Student: The target is a bacterial DUF1820 family protein.

Target sequence: MAADEAVYRVSFINQDKVVEVFVKHVYQSDIWGFVQLEGFIFGQRSELLVDPGEEKVKQLFNEVKSSLVPAQAILRIDEVERCGVAKLTQVKGSVAQFPSNVPPRKP

Starting binder: GARYRVRLGSRLERPNPDGETREPLRRLPETAELDEAQVRRIIALLRNFMTLTEETPDSIRFELDADVDDETLRGSFTIERLN

Co-folded model of the target and the binder:
Amino acid sequence: MAADEAVYRVSFINQDKVVEVFVKHVYQSDIWGFVQLEGFIFGQRSELLVDPGEEKVKQLFNEVKSSLVPAQAILRIDEVERCGVAKLTQVKGSVAQFPSNVPPRKP
Amino acid sequence: GARYRVRLGSRLERPNPDGETREPLRRLPETAELDEAQVRRIIALLRNFMTLTEETPDSIRFELDADVDDETLRGSFTIERLN
């Protein structure tokens, strides 16, 4: 095998979740302050059928060629020797996000 | 046209029982001077990831504060009008 592709494990905050994905390419976006992720890798291990967390991540990135993530939301980027299993984990504590211009209303 | 200074702040902090925050590794702030079109694109994207925490006629700030593995990630974008 003459080709040697790097695999990157990227962890970042999306809403109230920590997203961990494996990608082939990570680079600075043309949009200042953002990192671009390309080449998402799923389904590389025999444990895929027993990991519902990866299925949720696959749904988030279904048909996505490229994703932009603000550098400030990235927890870490690692070059790894083997692709792992993508996962989605709940962030603890309060969510200090305002996804709408209207305050939440509760009954 | 209008010019803006954009600043990034990012820190991983471990929560303390007494509410004190440990000093993170010291880094020089990353900044850039951008035009209005660039800033508008940044703001549009930030709304999907971070929280608007300050808005004045000359300054906008977005923050993210998340607790991960007993550490707190604090991230920010600060956008200030220069002219």

Tutor: All structures and outcomes here are computed predictions, with no binding measured.

Student: What do L64F and D67N do in the first trial?

Tutor: The modelled interface deteriorates, so the starting binder remains the template, our best design so far. On binder strand 4, Leu64 rests against target Ile13 and Ala73. The bulkier phenylalanine trades Ile13 for target Gln72, and the binder shifts, suggesting a poorer fit. Binder Asn67, like the aspartate, only grazes the target.

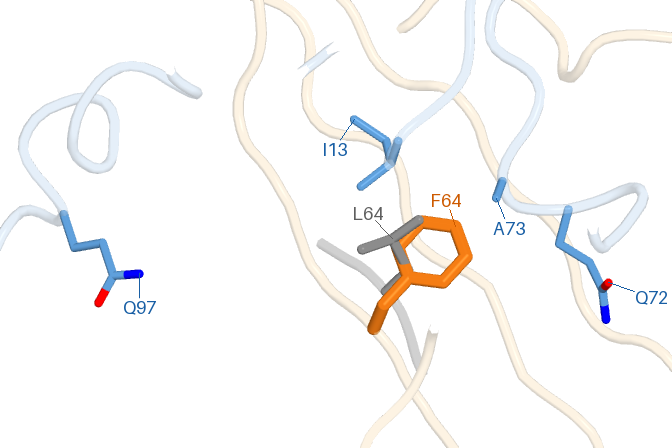
L64F near target Ile13, Gln72 and Ala73, with the old side chain gray, the new one orange and target residues blue. Each close-up shows one of several predicted models, with close polar atoms joined by dashes; a bond that most other predictions lack is treated as absent in the text.

Student: What about L12D, L64M, L73I and F77M?

Tutor: This is a poorer predicted binder. Met64 keeps the leucine's partners, but on binder strand 5, Ile73 loses target Ala73, and Met77 gives up the ring's packing against target Gly33, Phe34, Pro70 and Gln72. The pose moves, and no substitution can be blamed alone.

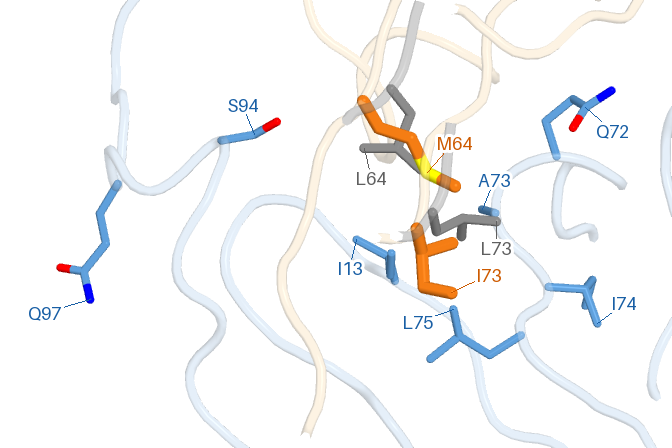
L64M and L73I beside target Ile13, Ala73 and Leu75.

Student: And L12I, A32T, L34A and L73Y?

Tutor: Together they are expected to reduce affinity. On binder strand 2, Thr32 still meets target Trp32, but Ala34 no longer reaches it. Binder Tyr73 exchanges target Ala73 for Ile13. Less hydrophobic cover for the tryptophan may contribute.

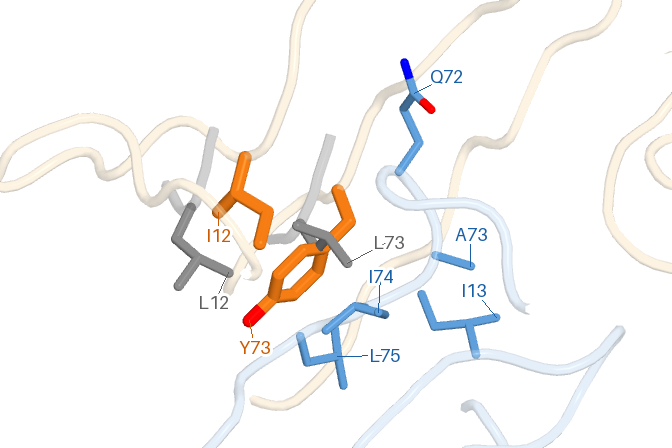
L73Y and L12I near target Ile13, Ala73 and Leu75.

Student: How do L8V and F49I fare?

Tutor: The modelled interaction gets weaker. Phe49, on the binder's helix, spans target Val69 and Pro70, whereas isoleucine reaches only the proline. On binder strand 1, Val8 keeps its partners, but neighbouring Gly9 loses its backbone hydrogen bond to target Gln72. The smaller side chains may fill this surface less well.

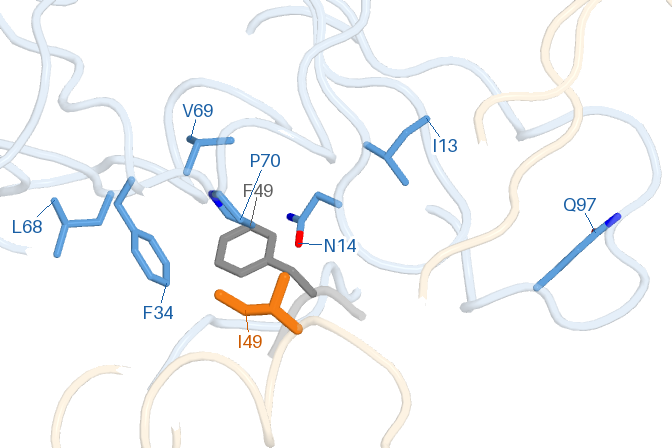
F49I beside target Val69 and Pro70.

Student: What happens with E30A, A32P, L34I and L64Q?

Tutor: The modelled interface deteriorates sharply, and the binder cannot be placed reliably. Proline removes a backbone hydrogen-bond donor and could distort the strand facing target Trp32, while glutamine puts a polar group where leucine met target Ile13. Both explanations are inferences.

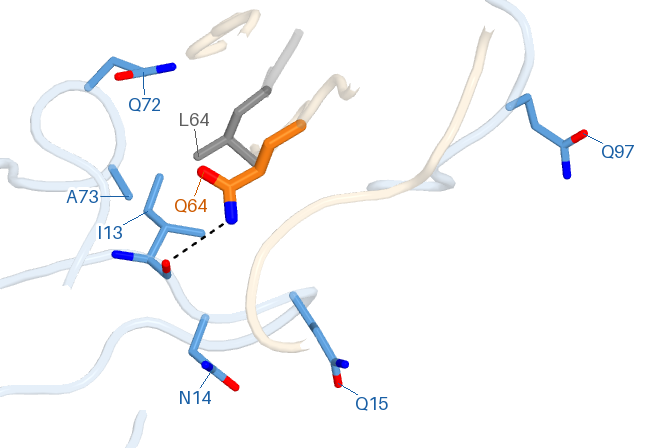
L64Q near target Ile13, Gln72 and Ala73.

Student: What about N48D with D67E?

Tutor: Predicted affinity is essentially unchanged, and the template stays. Asp48 on the binder's helix gains a backbone hydrogen bond to target Gln15, and binder Glu67 leans on target Lys92. Losses elsewhere, including binder Ala66's contact with target Ile13, may offset these gains.

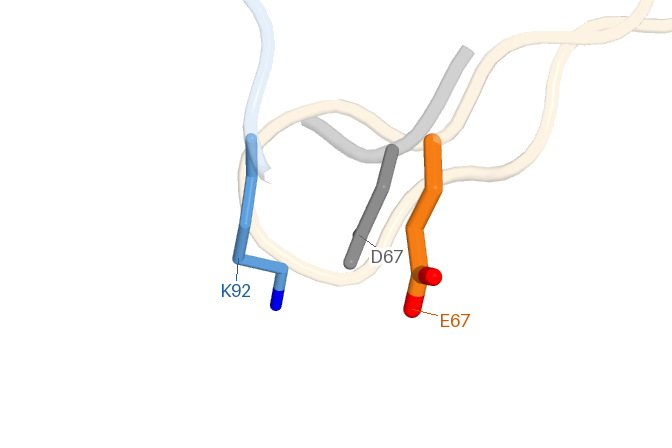
D67E beside target Lys92.

Student: And L8F with L34M?

Tutor: That is expected to be a weaker binder. Both new side chains still meet target Trp32, but binder Gly9 and Thr51 lose hydrogen bonds to target Gln72 and Ala96, respectively. New packing around target Ala96 and Phe98 apparently does not compensate.

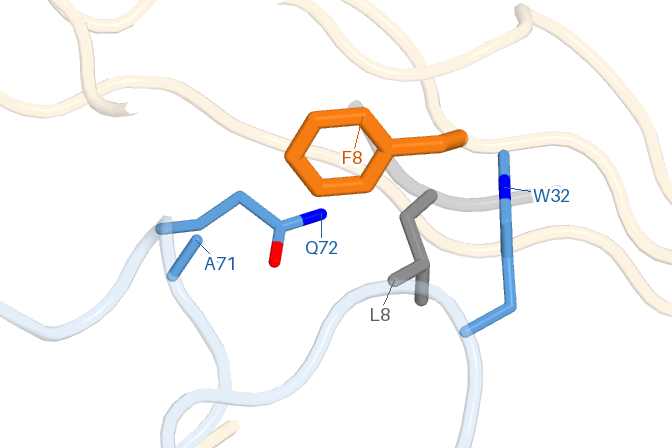
L8F near target Trp32 and Gln72, with the old binder overlaid on the new pose.

Student: What do R11E and F77L do?

Tutor: The modelled interface improves, and this becomes the template. Binder Leu77 only brushes target Gln72, giving up the ring's broad packing, and position 11 has no lasting target contact before or after. Elsewhere, binder Arg26 gains a hydrogen bond to target Ile74's backbone, and binder Ser10 and Glu30 settle against target Gln72 and Trp32, although Gly9's hydrogen bond goes. The smaller leucine may let its neighbours seat better, but neither substitution is tested alone.

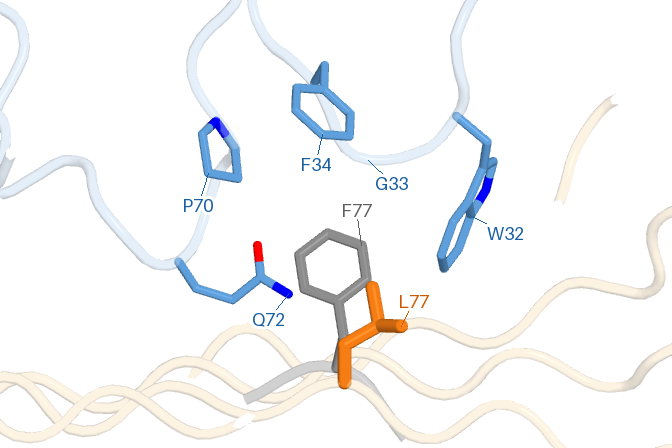
F77L among target Gly33, Phe34, Pro70 and Gln72.

Student: On that template, what about V6A and D67E?

Tutor: The pair makes a poorer predicted binder. Binder Ala6 still touches target Trp32, and binder Glu67 retains the template's backbone hydrogen bond with target Lys92, so local contacts explain little. The binder shifts, however, and the contacts just gained by its Ser10, Arg26 and Glu30 disappear.

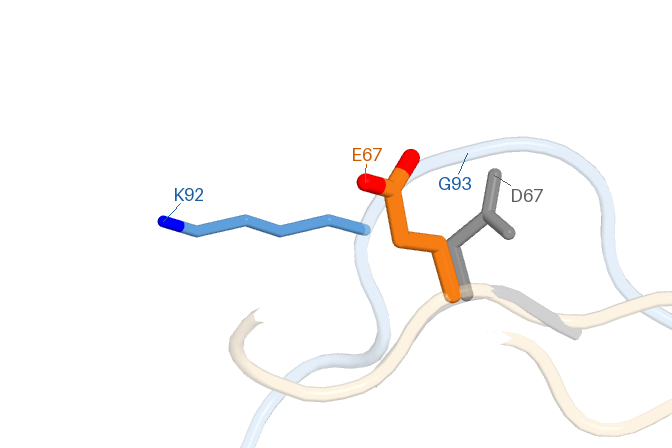
D67E beside target Lys92 and Gly93.

Student: How about L12Y and L64K?

Tutor: They are expected to reduce affinity greatly, and no dependable pose emerges. Binder Leu12 only skimmed target Leu75, while binder Leu64 lay against target Ile13 and Ala73. Burying a charge on that nonpolar patch is plausibly costly, though the tyrosine may also matter.

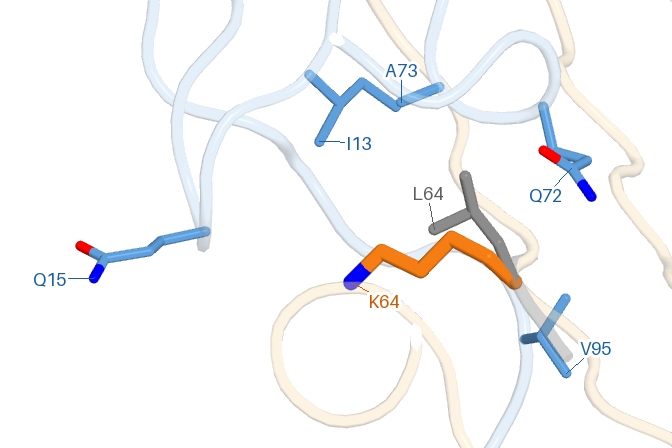
L64K near target Ile13 and Ala73.

Student: And R41K, F49V, A66M and L77I?

Tutor: The modelled interaction gets much weaker. On the binder's helix, Lys41 loses target Ile31, and Val49 keeps target Pro70 but loses Phe12 and Val69. Binder Met66 extends to target Val91 and Gly93, while Ile77 makes only light contact. Thinner helix packing is a likely contributor.

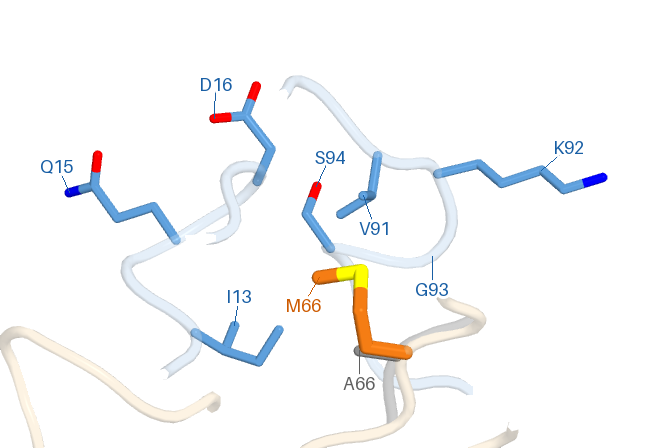
A66M near target Ile13, Val91 and Gly93.

Student: What comes of R26Q, L34A, L46A and L77V?

Tutor: A far poorer predicted binder results. On binder strand 2, Gln26 loses arginine's hydrogen bonds to the backbone of target Ile74 and Leu75, and Ala34 lets go of target Trp32. Ala46 on the helix loses most of leucine's contact with target Phe34 and Pro70. The pose shifts, perhaps because polar and hydrophobic anchors go together.

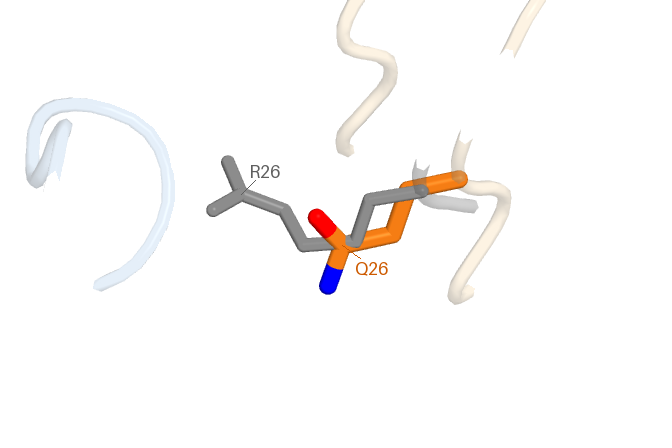
R26Q, with the old binder overlaid on the new pose and no target residue close enough to draw.

Student: What about P15A and D67E?

Tutor: The modelled interface holds about level, so neither is kept. Binder position 15 has no lasting target contact either way. Position 67 bonds to target Lys92 through its backbone, which aspartate and glutamate both supply.

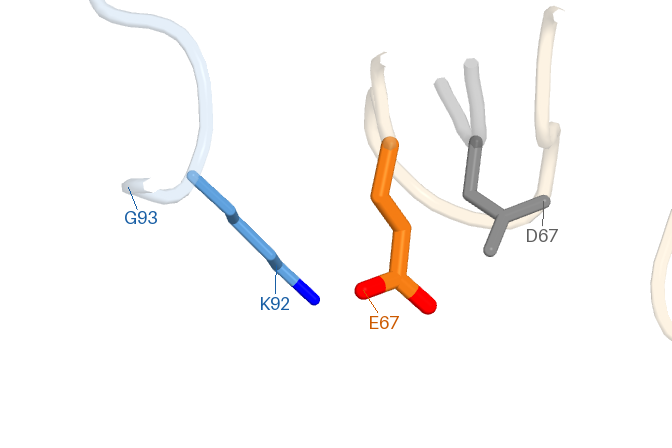
D67E with target Lys92 and Gly93.

Student: And R26Y with L73Q?

Tutor: The modelled interface deteriorates. Binder Tyr26 finds new packing, including target Val35 and Ile77, but forfeits arginine's hydrogen bonds. Binder Gln73 bonds to the backbone of target Gln72 and Ile74 while losing Ala73. Those bonds may not repay the cost of burying a polar amide.

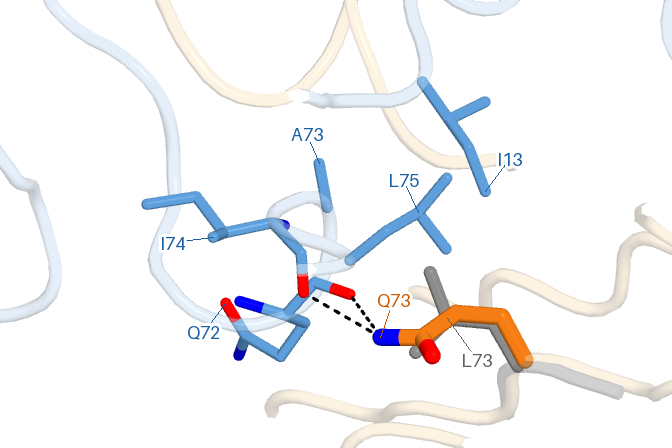
L73Q near target Gln72, Ile74 and Leu75.

Student: How do V6A, G9A, E30G and T78D fare?

Tutor: They are expected to enhance affinity, and all four enter the template. Binder Ala6 keeps touching target Trp32, Gly30 largely withdraws from it, and Leu77 now lies against it. Binder Ala9 only grazes target Gln72, and Asp78 has no stable target partner. Smaller neighbours may let the tryptophan settle differently, but V6A also appeared in a poorer design, so the credit belongs to the set.

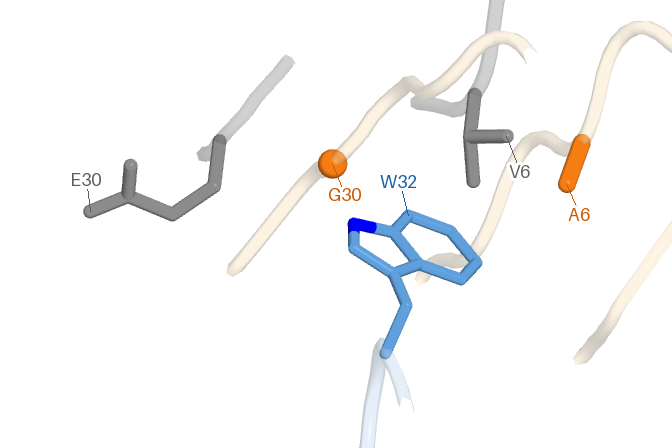
V6A and E30G around target Trp32.

Student: What do E55I, E63D, L64H and A66S do?

Tutor: This is expected to be a much weaker binder, with no trustworthy placement. Binder positions 55 and 63 had no lasting target contacts, whereas Leu64 and Ala66 both covered target Ile13. Making that cover polar is the likeliest cause, echoing glutamine and lysine at 64.

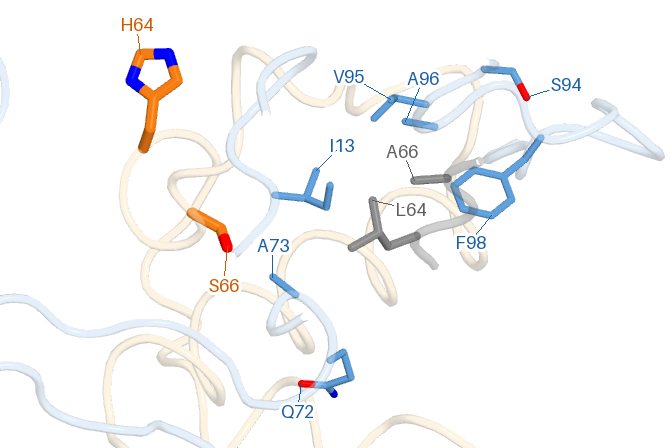
L64H and A66S near target Ile13 and Ala73, overlaid on the template's pose.

Student: And A32S with N48E?

Tutor: The modelled interaction weakens greatly, leaving the pose uncertain. Binder Ala32 sat against target Trp32, where a hydroxyl may be unwelcome. Binder Asn48 made a backbone hydrogen bond to target Gln15. Aspartate was tolerated at 48 earlier, but the longer glutamate cannot be ruled out.

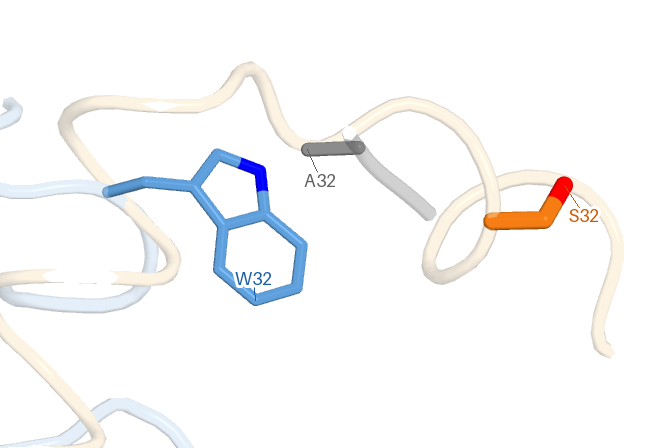
A32S beside target Trp32, overlaid on the template's pose.

Student: What about L8V, T31A, M50K and L73F?

Tutor: They give a far poorer predicted binder. Binder Phe73 adds contacts with target Ile13 and Ile74, and loop residue Lys50 meets target Gln15 where methionine met Gln72. The binder shifts, and its Arg26 loses the hydrogen bonds to the target backbone. The larger ring may gain packing at the expense of overall fit.

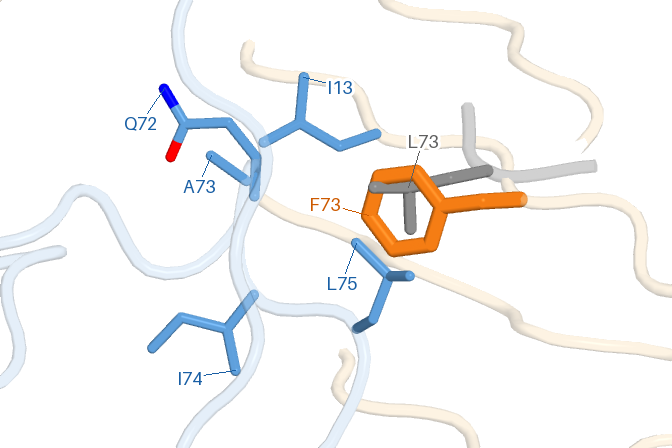
L73F among target Ile13, Ala73, Ile74 and Leu75.

Student: And I42R with E55F?

Tutor: The modelled interface deteriorates severely, and no reliable arrangement is found. Ile42 on the binder's helix nestled against target Trp32 and Phe34, while binder Glu55 had no steady partner on the target. A long, charged arginine probably fits that hydrophobic site badly, though its effect is not isolated.

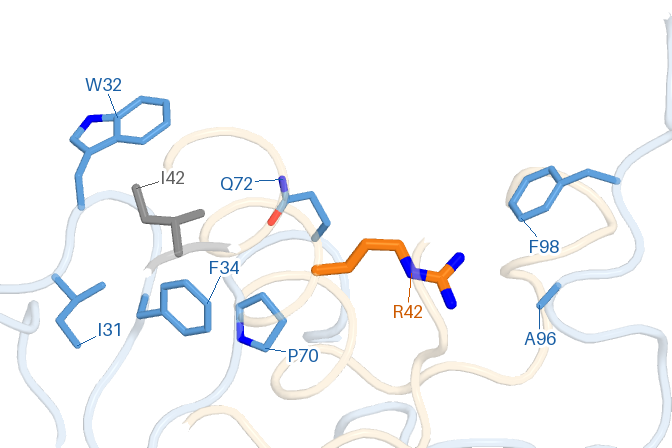
I42R near target Trp32 and Phe34, overlaid on the template's pose.

Student: Which design is best overall?

Tutor: The template carrying R11E and F77L, followed by V6A, G9A, E30G and T78D. It is a far better predicted binder than the start, with a confidently modelled interface.

Final binder: GARYRARLASELERPNPDGETREPLRRLPGTAELDEAQVRRIIALLRNFMTLTEETPDSIRFELDADVDDETLRGSLDIERLN

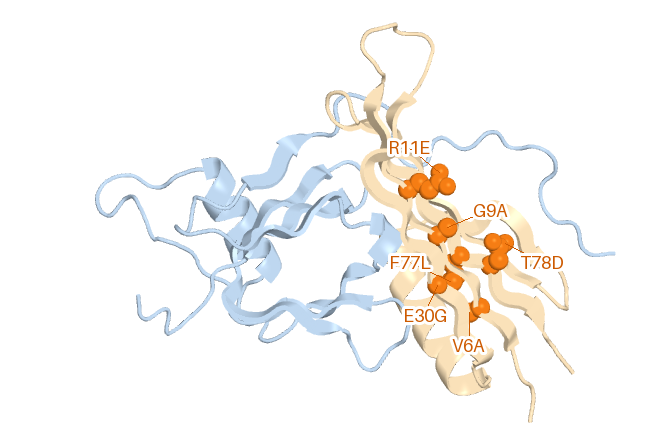
The final complex, with the target pale blue, the binder pale orange and side chains that differ from the start as orange spheres.

Student: So what does this target want from a binder?

Tutor: The predictions favor well-fitted hydrophobic cover, though substitutions always came in groups, so each preference is an inference. Target Trp32 is surrounded by the binder's small Ala6 and Ala32 and aliphatic Leu8, Leu34, Ile42 and Leu77. On the binder's helix, Leu45 and Leu46 cover target Phe34, and aromatic Phe49 spans target Phe12, Val69 and Pro70. Binder Leu64, Ala66, Val68 and Leu73 cover the target patch around Ile13, Ala73 and Leu75, and every trial replacing either leucine fared worse.

The predictions also favor keeping binder Arg26, which hydrogen-bonds to the backbone of target Ile74 and Leu75. Binder positions 48, 67 and 76 add backbone hydrogen bonds to target Gln15, Gly93 and Gln72. The changes to avoid are polar or charged side chains at binder positions 32, 42 and 64, smaller ones at 34, 46 and 49, and aromatic bulk at 8, 64 and 73, even where it adds contacts.